# A nanobody at the loops of a ferredoxin

The starting design is a 124-residue nanobody that sits mainly on surface loops of a ferredoxin from Oceanospirillales.

Target sequence: MSLQLSQTPQPGELQLHPERTLLQTLQQAGHPWREACRNGVCGICACKLLVGTIDYKTHLPRGLNQLELDEGLILPCIAYPTSQHMQLDTPRYPK

Starting nanobody: QVKLEESGGGLVQAGGSLRLSCAASERTVSDRAMAWFRQAPGAEREFVAVINPSGRLTYYADSVKGRFTISRDNAKVTVYLQMNNLKREDTAVYFCAVSRYPYFTSLESYYDYWGQGTQVTVSS

Modelled complex:
């Protein structure tokens, strides 16, 4: 399972793990990514999903309204990868 | 109670095309992702494609990417699967499904409503 960031100036694939959130993978790879609540309530970690599917498991993305969900926004802090290929856009709220 | 009715299956020669349709009985599913799964004889059901409520986001299994196109018409509460360049490996019963809000997922356990399925058979 692999993750690409659409706006990175350096090419690179991050290895995804089905047992880790997308945020955990990003932060472990050293990408600056804003977060606060880590439970899906605040929406600070939001970014656009360009390619892939996710599982929120026991949390709901309460920090995103229906319009934001329809536009493809996800919360990496509670999202686990479920597809072999994923691509995320830049964070909605950059550091 | 939401009912899903698939149509458009049948027998087709390899290299051919079919278009599947799935009509939902209630407009209340318009805010949900919709997906196609398939099950070949003796196999577990597998994910084929998913589309989000607006139609802007789609995802395909690697086995069908570039050949199949998922689309939806929310006015008709209908999801479609355009299947091109069909192969013998595509022979299966195809099921449409409606996700639990707000999931956009390939995991079948998060799909609340399922159709009865439509048979697609690809010959020679």
């Amino acid at each position: 399972m692999s993750l690409q960031l659409s706006q990175t100036p350096q090419p690179g694939e991050l290895q995804l793990h089905p047992e880790r959130t997308l945020l955990q993978t990003l932060q472990q790879a050293g990408h600056p990514w804003r977060e606060a609540c880590r439970n899906g309530v605040c929406g600070i970690c939001a970014c656009k999903l360009l390619v892939g599917t996710i599982d929120y498991k026991t949390h709901l993305p309460r920090g995103l309204n229906q319009l934001e969900l329809d536009e493809g926004l996800i919360l990496p802090c509670i999202a686990y990868p479920t597809s072999q290929h994923m691509q995320l856009d830049t964070p909605r709220y950059p550091k | 109670q939401v009912k899903l009715e698939e149509s458009g299956g049948g027998l087709v020669q390899a290299g051919g095309s079919l278009r599947l349709s799935c009509a939902a009985s209630e407009r209340t599913v318009s805010d949900r992702a919709m997906a196609w799964f398939r099950q070949a004889p003796g196999a577990e059901r597998e994910f084929v494609a998913v589309i989000n409520p607006s139609g802007r986001l789609t995802y395909y299994a690697d086995s069908v990417k570039g050949r199949f196109t998922i689309s939806r018409d929310n006015a008709k509460v209908t999801v479609y699967l355009q299947m091109n360049n069909l192969k013998r490996e595509d022979t299966a019963v195809y099921f449409c499904a409606v996700s639990r809000y707000p999931y956009f997922t390939s995991l079948e356990s998060y799909y609340d409503y399922w159709g009865q399925g439509t048979q697609v058979t690809v010959s020679s």

Numbering is sequential along each chain, with no antibody scheme applied. The binder's CDR3 lies along target Thr53 to Lys57 and reaches Thr82, while CDR2 hydrogen-bonds to the backbone of helical target Asp70 and rests against Leu49 and Val51 to Thr53. All structures and binding effects here are computed, not measured.

## CDR2 and the CDR3 tyrosines

True or false: with p.Arg56Thr/p.Leu57Ser, the binder is predicted to bind less well than the starting design? True, and by a wide margin. Binder Arg56 only grazes target Asp70 and Glu71, while Leu57 leans on target Leu49. The variant has no reliable pose, perhaps from losing nonpolar cover or a positive charge near acidic residues.

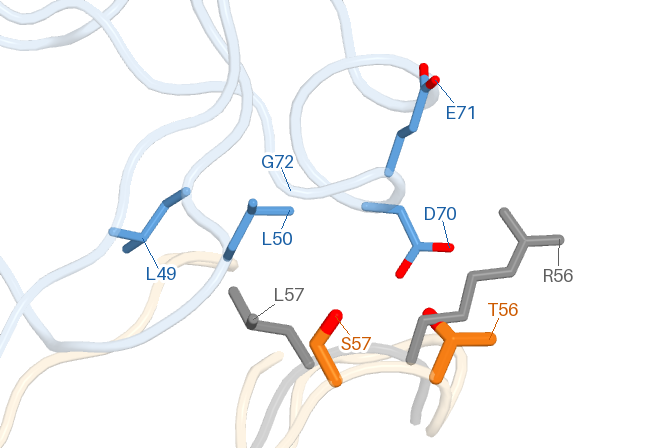
Binder p.Arg56Thr/p.Leu57Ser near target Leu49, Asp70 and Glu71, with old side chains gray, new ones orange and target residues blue. Here and below, any dashes link polar atoms that lie close in one sampled model; a bond that most other predictions lack is treated as absent in the text.

Would p.Asn52Lys/p.Tyr110Ser be expected to raise or lower binding? Lower it sharply, most likely. Binder Asn52 hydrogen-bonds to the backbone of target Asp70, and Tyr110 both bonds to and lies against target Asp55. Long lysine and short serine may be poor stand-ins, but with no dependable pose, neither can be singled out.

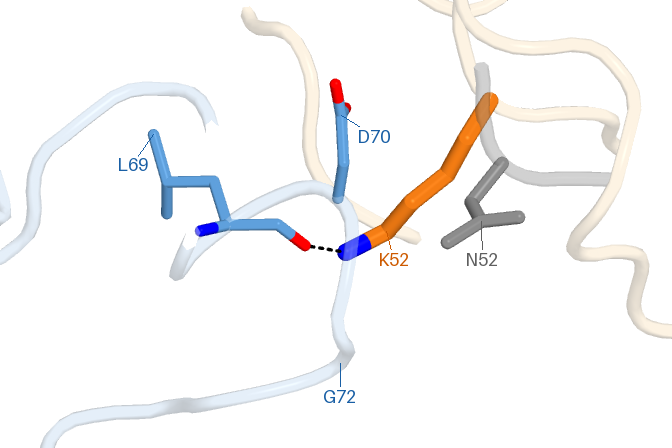
Binder p.Asn52Lys near target Leu69, Asp70 and Gly72.

How does p.Tyr103Val affect predicted binding? It suffers badly. Binder Tyr103 rests on target Tyr56 and hydrogen-bonds to the Lys57 backbone. Valine yields no convincing complex, possibly because it is too short to replace the ring.

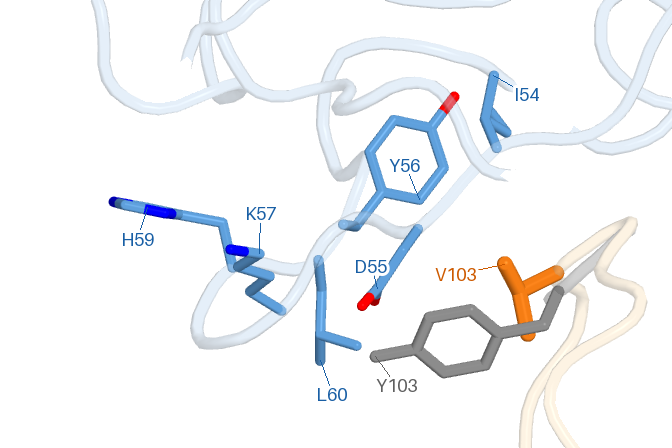
Binder p.Tyr103Val near target Tyr56, Lys57 and Leu60.

## CDR3 between target Tyr56 and Thr82

Is the interaction likely to be reinforced by p.Ser106Asn? Yes, likely by a lot. Binder Ser106 already hydrogen-bonds to target Thr53 and the Thr82 backbone. Asparagine keeps those bonds and also meets the Thr82 side chain with packing and a hydrogen bond, so its longer amide seems to span the two threonines. Binder Tyr101 gains target Leu69, though Tyr103 loses its bond to Lys57. This variant becomes the current lead.

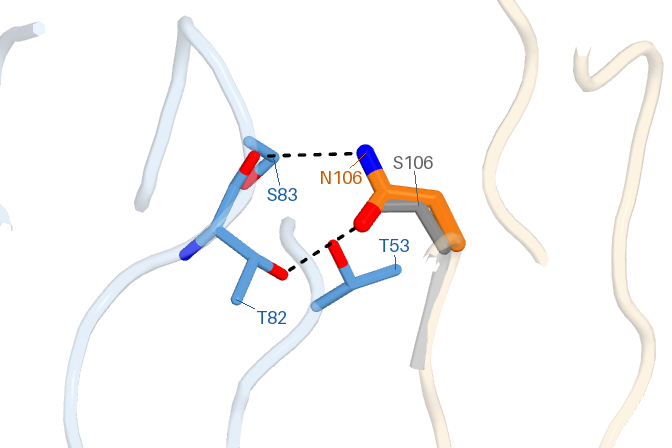
Binder p.Ser106Asn near target Thr53, Thr82 and Ser83.

Is p.Tyr103Phe/p.Phe104Met predicted to enhance affinity, reduce it or be neutral? It enhances it in the model, and both substitutions carry forward. Binder residue 103 stays on target Tyr56 while trading Leu60 for Ile54, a nonpolar setting that may suit a ring without a hydroxyl. Met104 keeps phenylalanine's contacts with target Leu49 and Thr53 and its backbone bond to Ile54. Binder Tyr59 and Tyr110 gain bonds to the target backbone, while Leu57 and Asp62 lose contacts. The credit belongs to the pair.

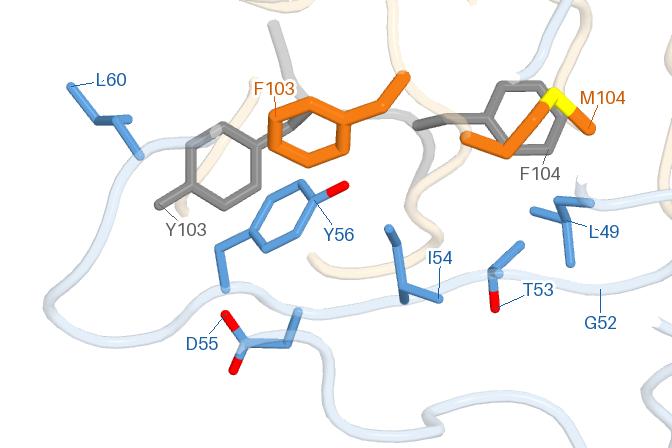
Binder p.Tyr103Phe/p.Phe104Met near target Leu49, Thr53, Ile54 and Tyr56.

Does p.Asn106His lose predicted affinity? Yes, a great deal. The variant cannot be placed with confidence. Histidine can hydrogen-bond too, but its rigid ring may not fit where asparagine bridges target Thr53 and Thr82.

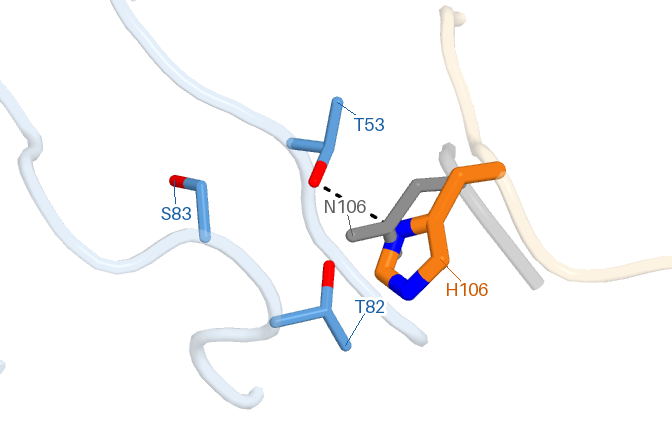
Binder p.Asn106His near target Thr53 and Thr82.

True or false: p.Phe103Met/p.Asn106Leu is expected to bind less well than the current lead? True, far less well, with no trustworthy pose. Methionine removes the ring lying on target Ile54 and Tyr56. Leucine is about asparagine's size, but its side chain cannot hydrogen-bond to the target threonines. Either could be responsible.

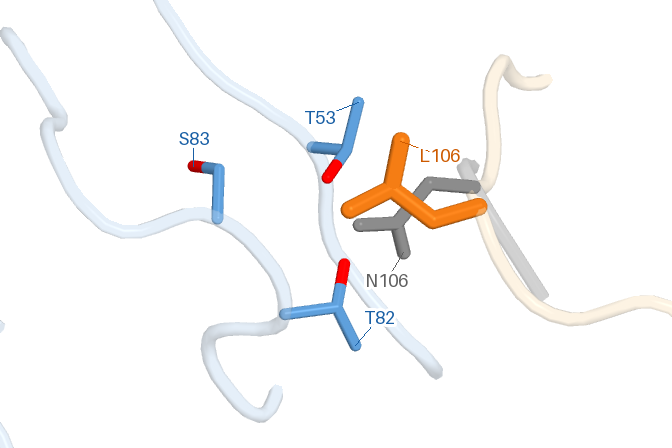
Binder p.Asn106Leu near target Thr53 and Thr82.

## Both loops around target Thr53

Should p.Pro53Asp/p.Tyr59Asn raise or lower binding? Lower it steeply, the model suggests. Binder Pro53 only brushes target Asp70, and aspartate puts a like charge against it. Asn59 keeps target Gly52 and Thr53 but gives up tyrosine's reach to Val51, Ser83 and the His85 backbone. Repulsion and lost coverage plausibly combine.

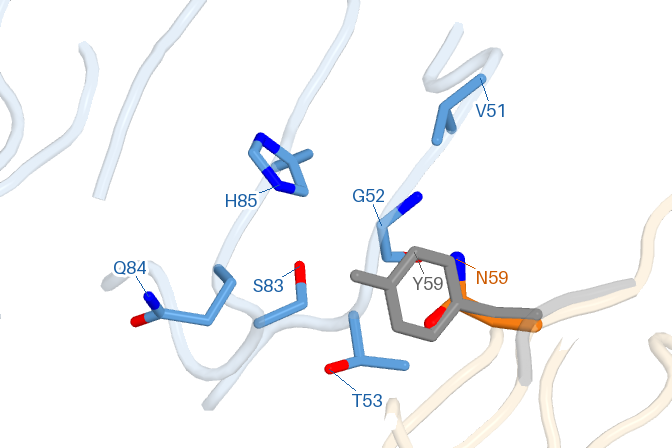
Binder p.Tyr59Asn near target Val51, Gly52, Thr53, Ser83 and His85.

What is the computed effect of p.Met104Ile/p.Asn106Ser? Strongly unfavourable. Binder Ile104 still touches target Thr53 but loses Leu49 and the backbone bond to Ile54, perhaps because it branches so near the main chain. Ser106 hardly reaches the threonines that asparagine holds.

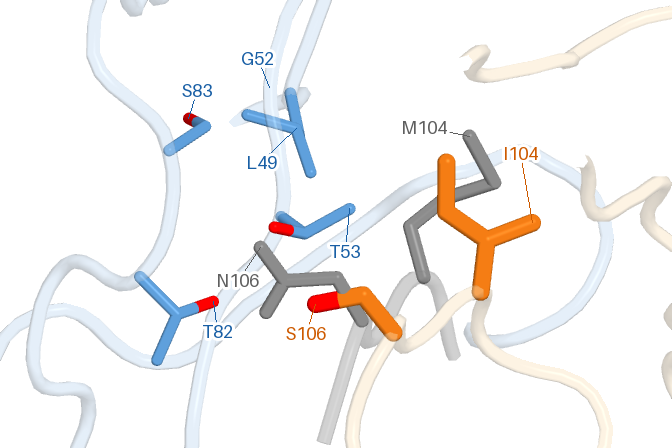
Binder p.Met104Ile/p.Asn106Ser near target Leu49, Thr53 and Thr82.

Is p.Arg56Pro/p.Tyr59Arg likely to strengthen the interaction? No, it is likely to undermine it severely, and no pose is credible. Binder Arg56 now bonds to the backbone of target Asp70, despite the like charge of target Lys48 nearby. Proline cannot donate that bond, and arginine at 59 may not reproduce tyrosine's flat cover over target Val51 to Thr53.

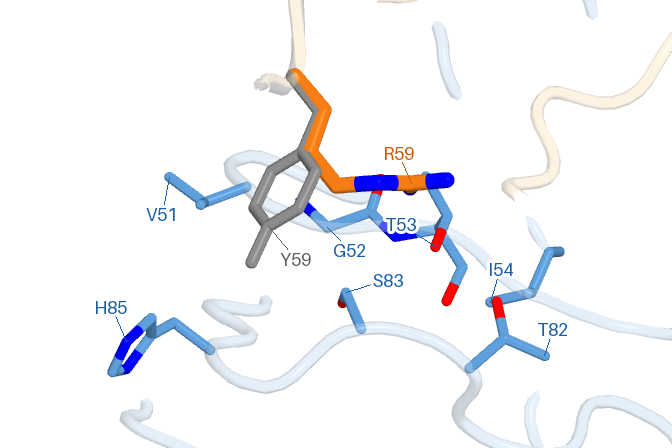
Binder p.Tyr59Arg, laid onto the earlier design's pose, near target Val51, Gly52, Thr53 and His85.

## The edge beside target Asp55

Would p.Arg56Ala/p.Leu107Phe be classed as enhancing, reducing or neutral? Predicted affinity is greatly reduced. Binder Ala56 drops the bond to target Asp70 and makes no lasting contact. Phe107 meets target Asp55 and Thr82 as leucine does, but neighbouring Met104 and Asn106 lose packing, so the larger ring may be displacing the loop.

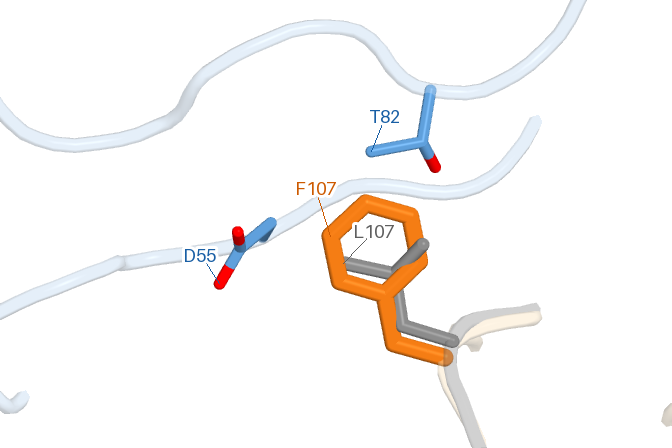
Binder p.Leu107Phe near target Asp55 and Thr82.

Does p.Leu107Lys cost affinity in the model? Yes, it does. Lysine looks a natural partner for target Asp55, yet it only packs there and on Thr82, as leucine does, without a salt bridge. Meanwhile binder Met104 leaves target Leu49 and Thr53, and Tyr59 loses its bond to His85.

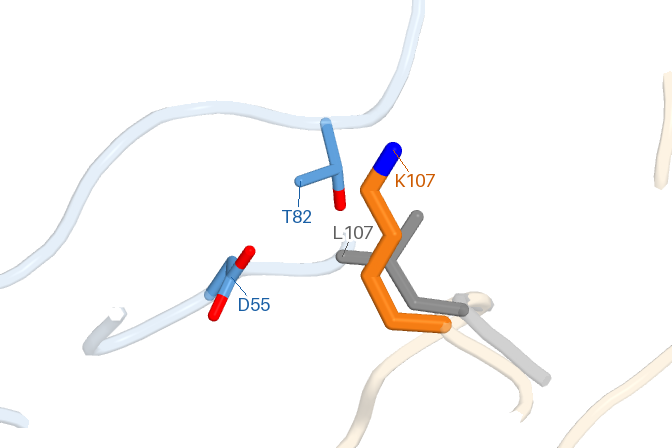
Binder p.Leu107Lys near target Asp55 and Thr82.

True or false: p.Leu107Lys/p.Tyr111Phe is predicted to fall short of the current lead? False; it is modelled to bind better, and both substitutions are kept. Binder Lys107 again lies on target Asp55 and Thr82, while Asn52 and Ser54 gain hydrogen bonds to target Asp70 and Met104 loses Leu49. Comparison with the previous round points to Phe111, at least alongside lysine. Neither residue at 111 steadily touches the target, so the effect is presumably indirect, and the contacts do not explain it.

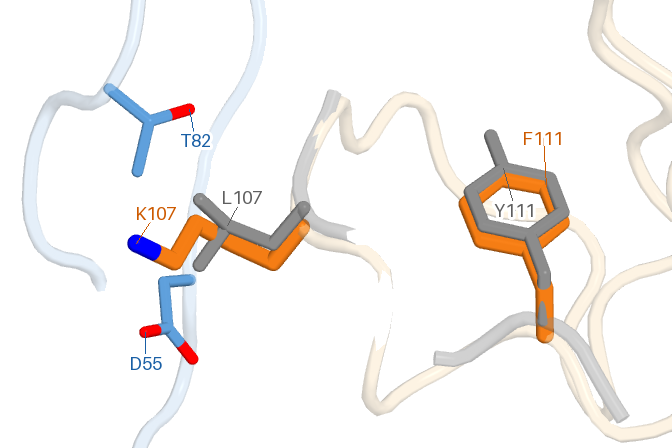
Binder p.Leu107Lys/p.Tyr111Phe, with target Asp55 and Thr82.

## Target Asp70 and the central loop

Would p.Pro53Thr/p.Phe103Ile be expected to raise or lower binding? Lower it greatly, most likely. Binder Thr53 turns proline's packing on target Asp70 into a hydrogen bond, but Asn52 loses one to that residue. Ile103 keeps target Tyr56 and swaps Pro61 for Ile54. Giving up proline's stiffness or the aromatic ring may outweigh the new contacts.

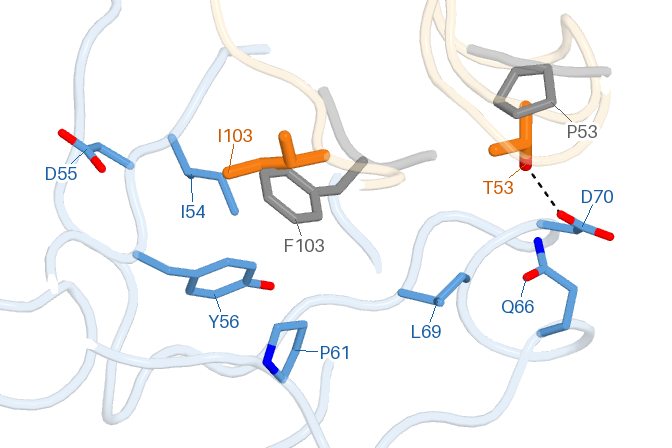
Binder p.Pro53Thr/p.Phe103Ile near target Ile54, Tyr56, Pro61 and Asp70.

What does p.Thr105Leu do to predicted binding? It weakens it. Binder Thr105 hydrogen-bonds to the backbone of target Ile54, whereas leucine has no hydroxyl and only skims Thr53 and Ile54. Binder Lys107 now forms a salt bridge with target Asp55, apparently too little to offset that lost bond and the reduced hold on Asp70.

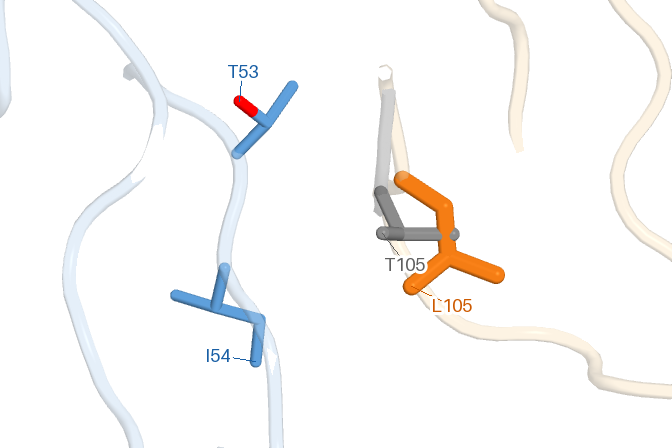
Binder p.Thr105Leu near target Thr53 and Ile54.

Is the interaction likely to be reinforced by p.Tyr59His? No, it is likely left about as is, and tyrosine stays. Binder His59 still covers target Gly52, Thr53 and Ser83, though it loses Val51 and the His85 bond. A flat ring over the middle of this patch may be enough.

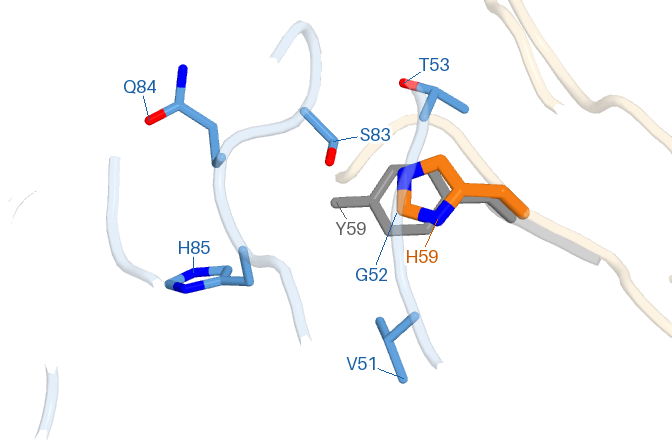
Binder p.Tyr59His near target Val51, Gly52, Thr53, Ser83 and His85.

How does p.Ser54Tyr/p.Lys107Arg classify: enhancing, reducing or neutral? Affinity-reducing, by prediction. Binder Tyr54 merely rests on target Asp70 where serine hydrogen-bonds, and Asn52 and Pro53 also lose contacts there. Arg107 keeps lysine's contacts with target Asp55 and Thr82, so the bulky tyrosine is the likelier cause, though it is not tested alone.

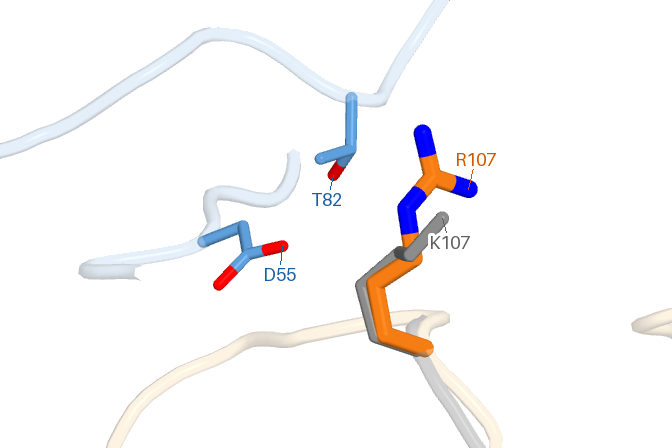
Binder p.Lys107Arg near target Asp55 and Thr82.

## What this ferredoxin wants

The best design carries p.Tyr103Phe/p.Phe104Met/p.Ser106Asn/p.Leu107Lys/p.Tyr111Phe. It is predicted to bind far better than the starting nanobody, with a confidently modelled interface.

Final nanobody: QVKLEESGGGLVQAGGSLRLSCAASERTVSDRAMAWFRQAPGAEREFVAVINPSGRLTYYADSVKGRFTISRDNAKVTVYLQMNNLKREDTAVYFCAVSRYPFMTNKESYFDYWGQGTQVTVSS

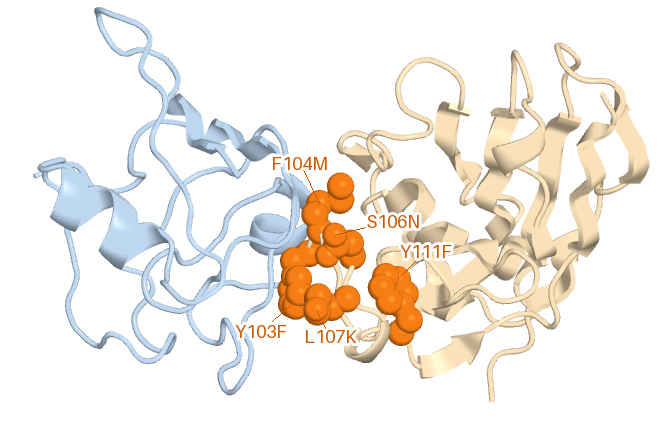
The final complex, with the target pale blue, the binder pale orange and side chains that differ from the start as orange spheres.

In the binder's CDR3, the predictions favor an aromatic ring at 103 against target Tyr56, methionine at 104 with its backbone bonded to Ile54, and a threonine hydroxyl at 105 for that same target backbone. Asparagine at 106, between target Thr53 and Thr82, gives the clearest single gain. Tyr110 stays bonded to target Asp55, and Lys107 is favored only together with Phe111.

In CDR2, they favor compact Asn52, Pro53 and Ser54 around target Asp70, and tyrosine or histidine at 59 over Gly52 and Thr53. They disfavor histidine at 106, leucine at 105 and nonaromatic residues at 103. On evidence from paired substitutions only, they also caution against negative charge or bulk beside target Asp70, and against replacing binder Arg56.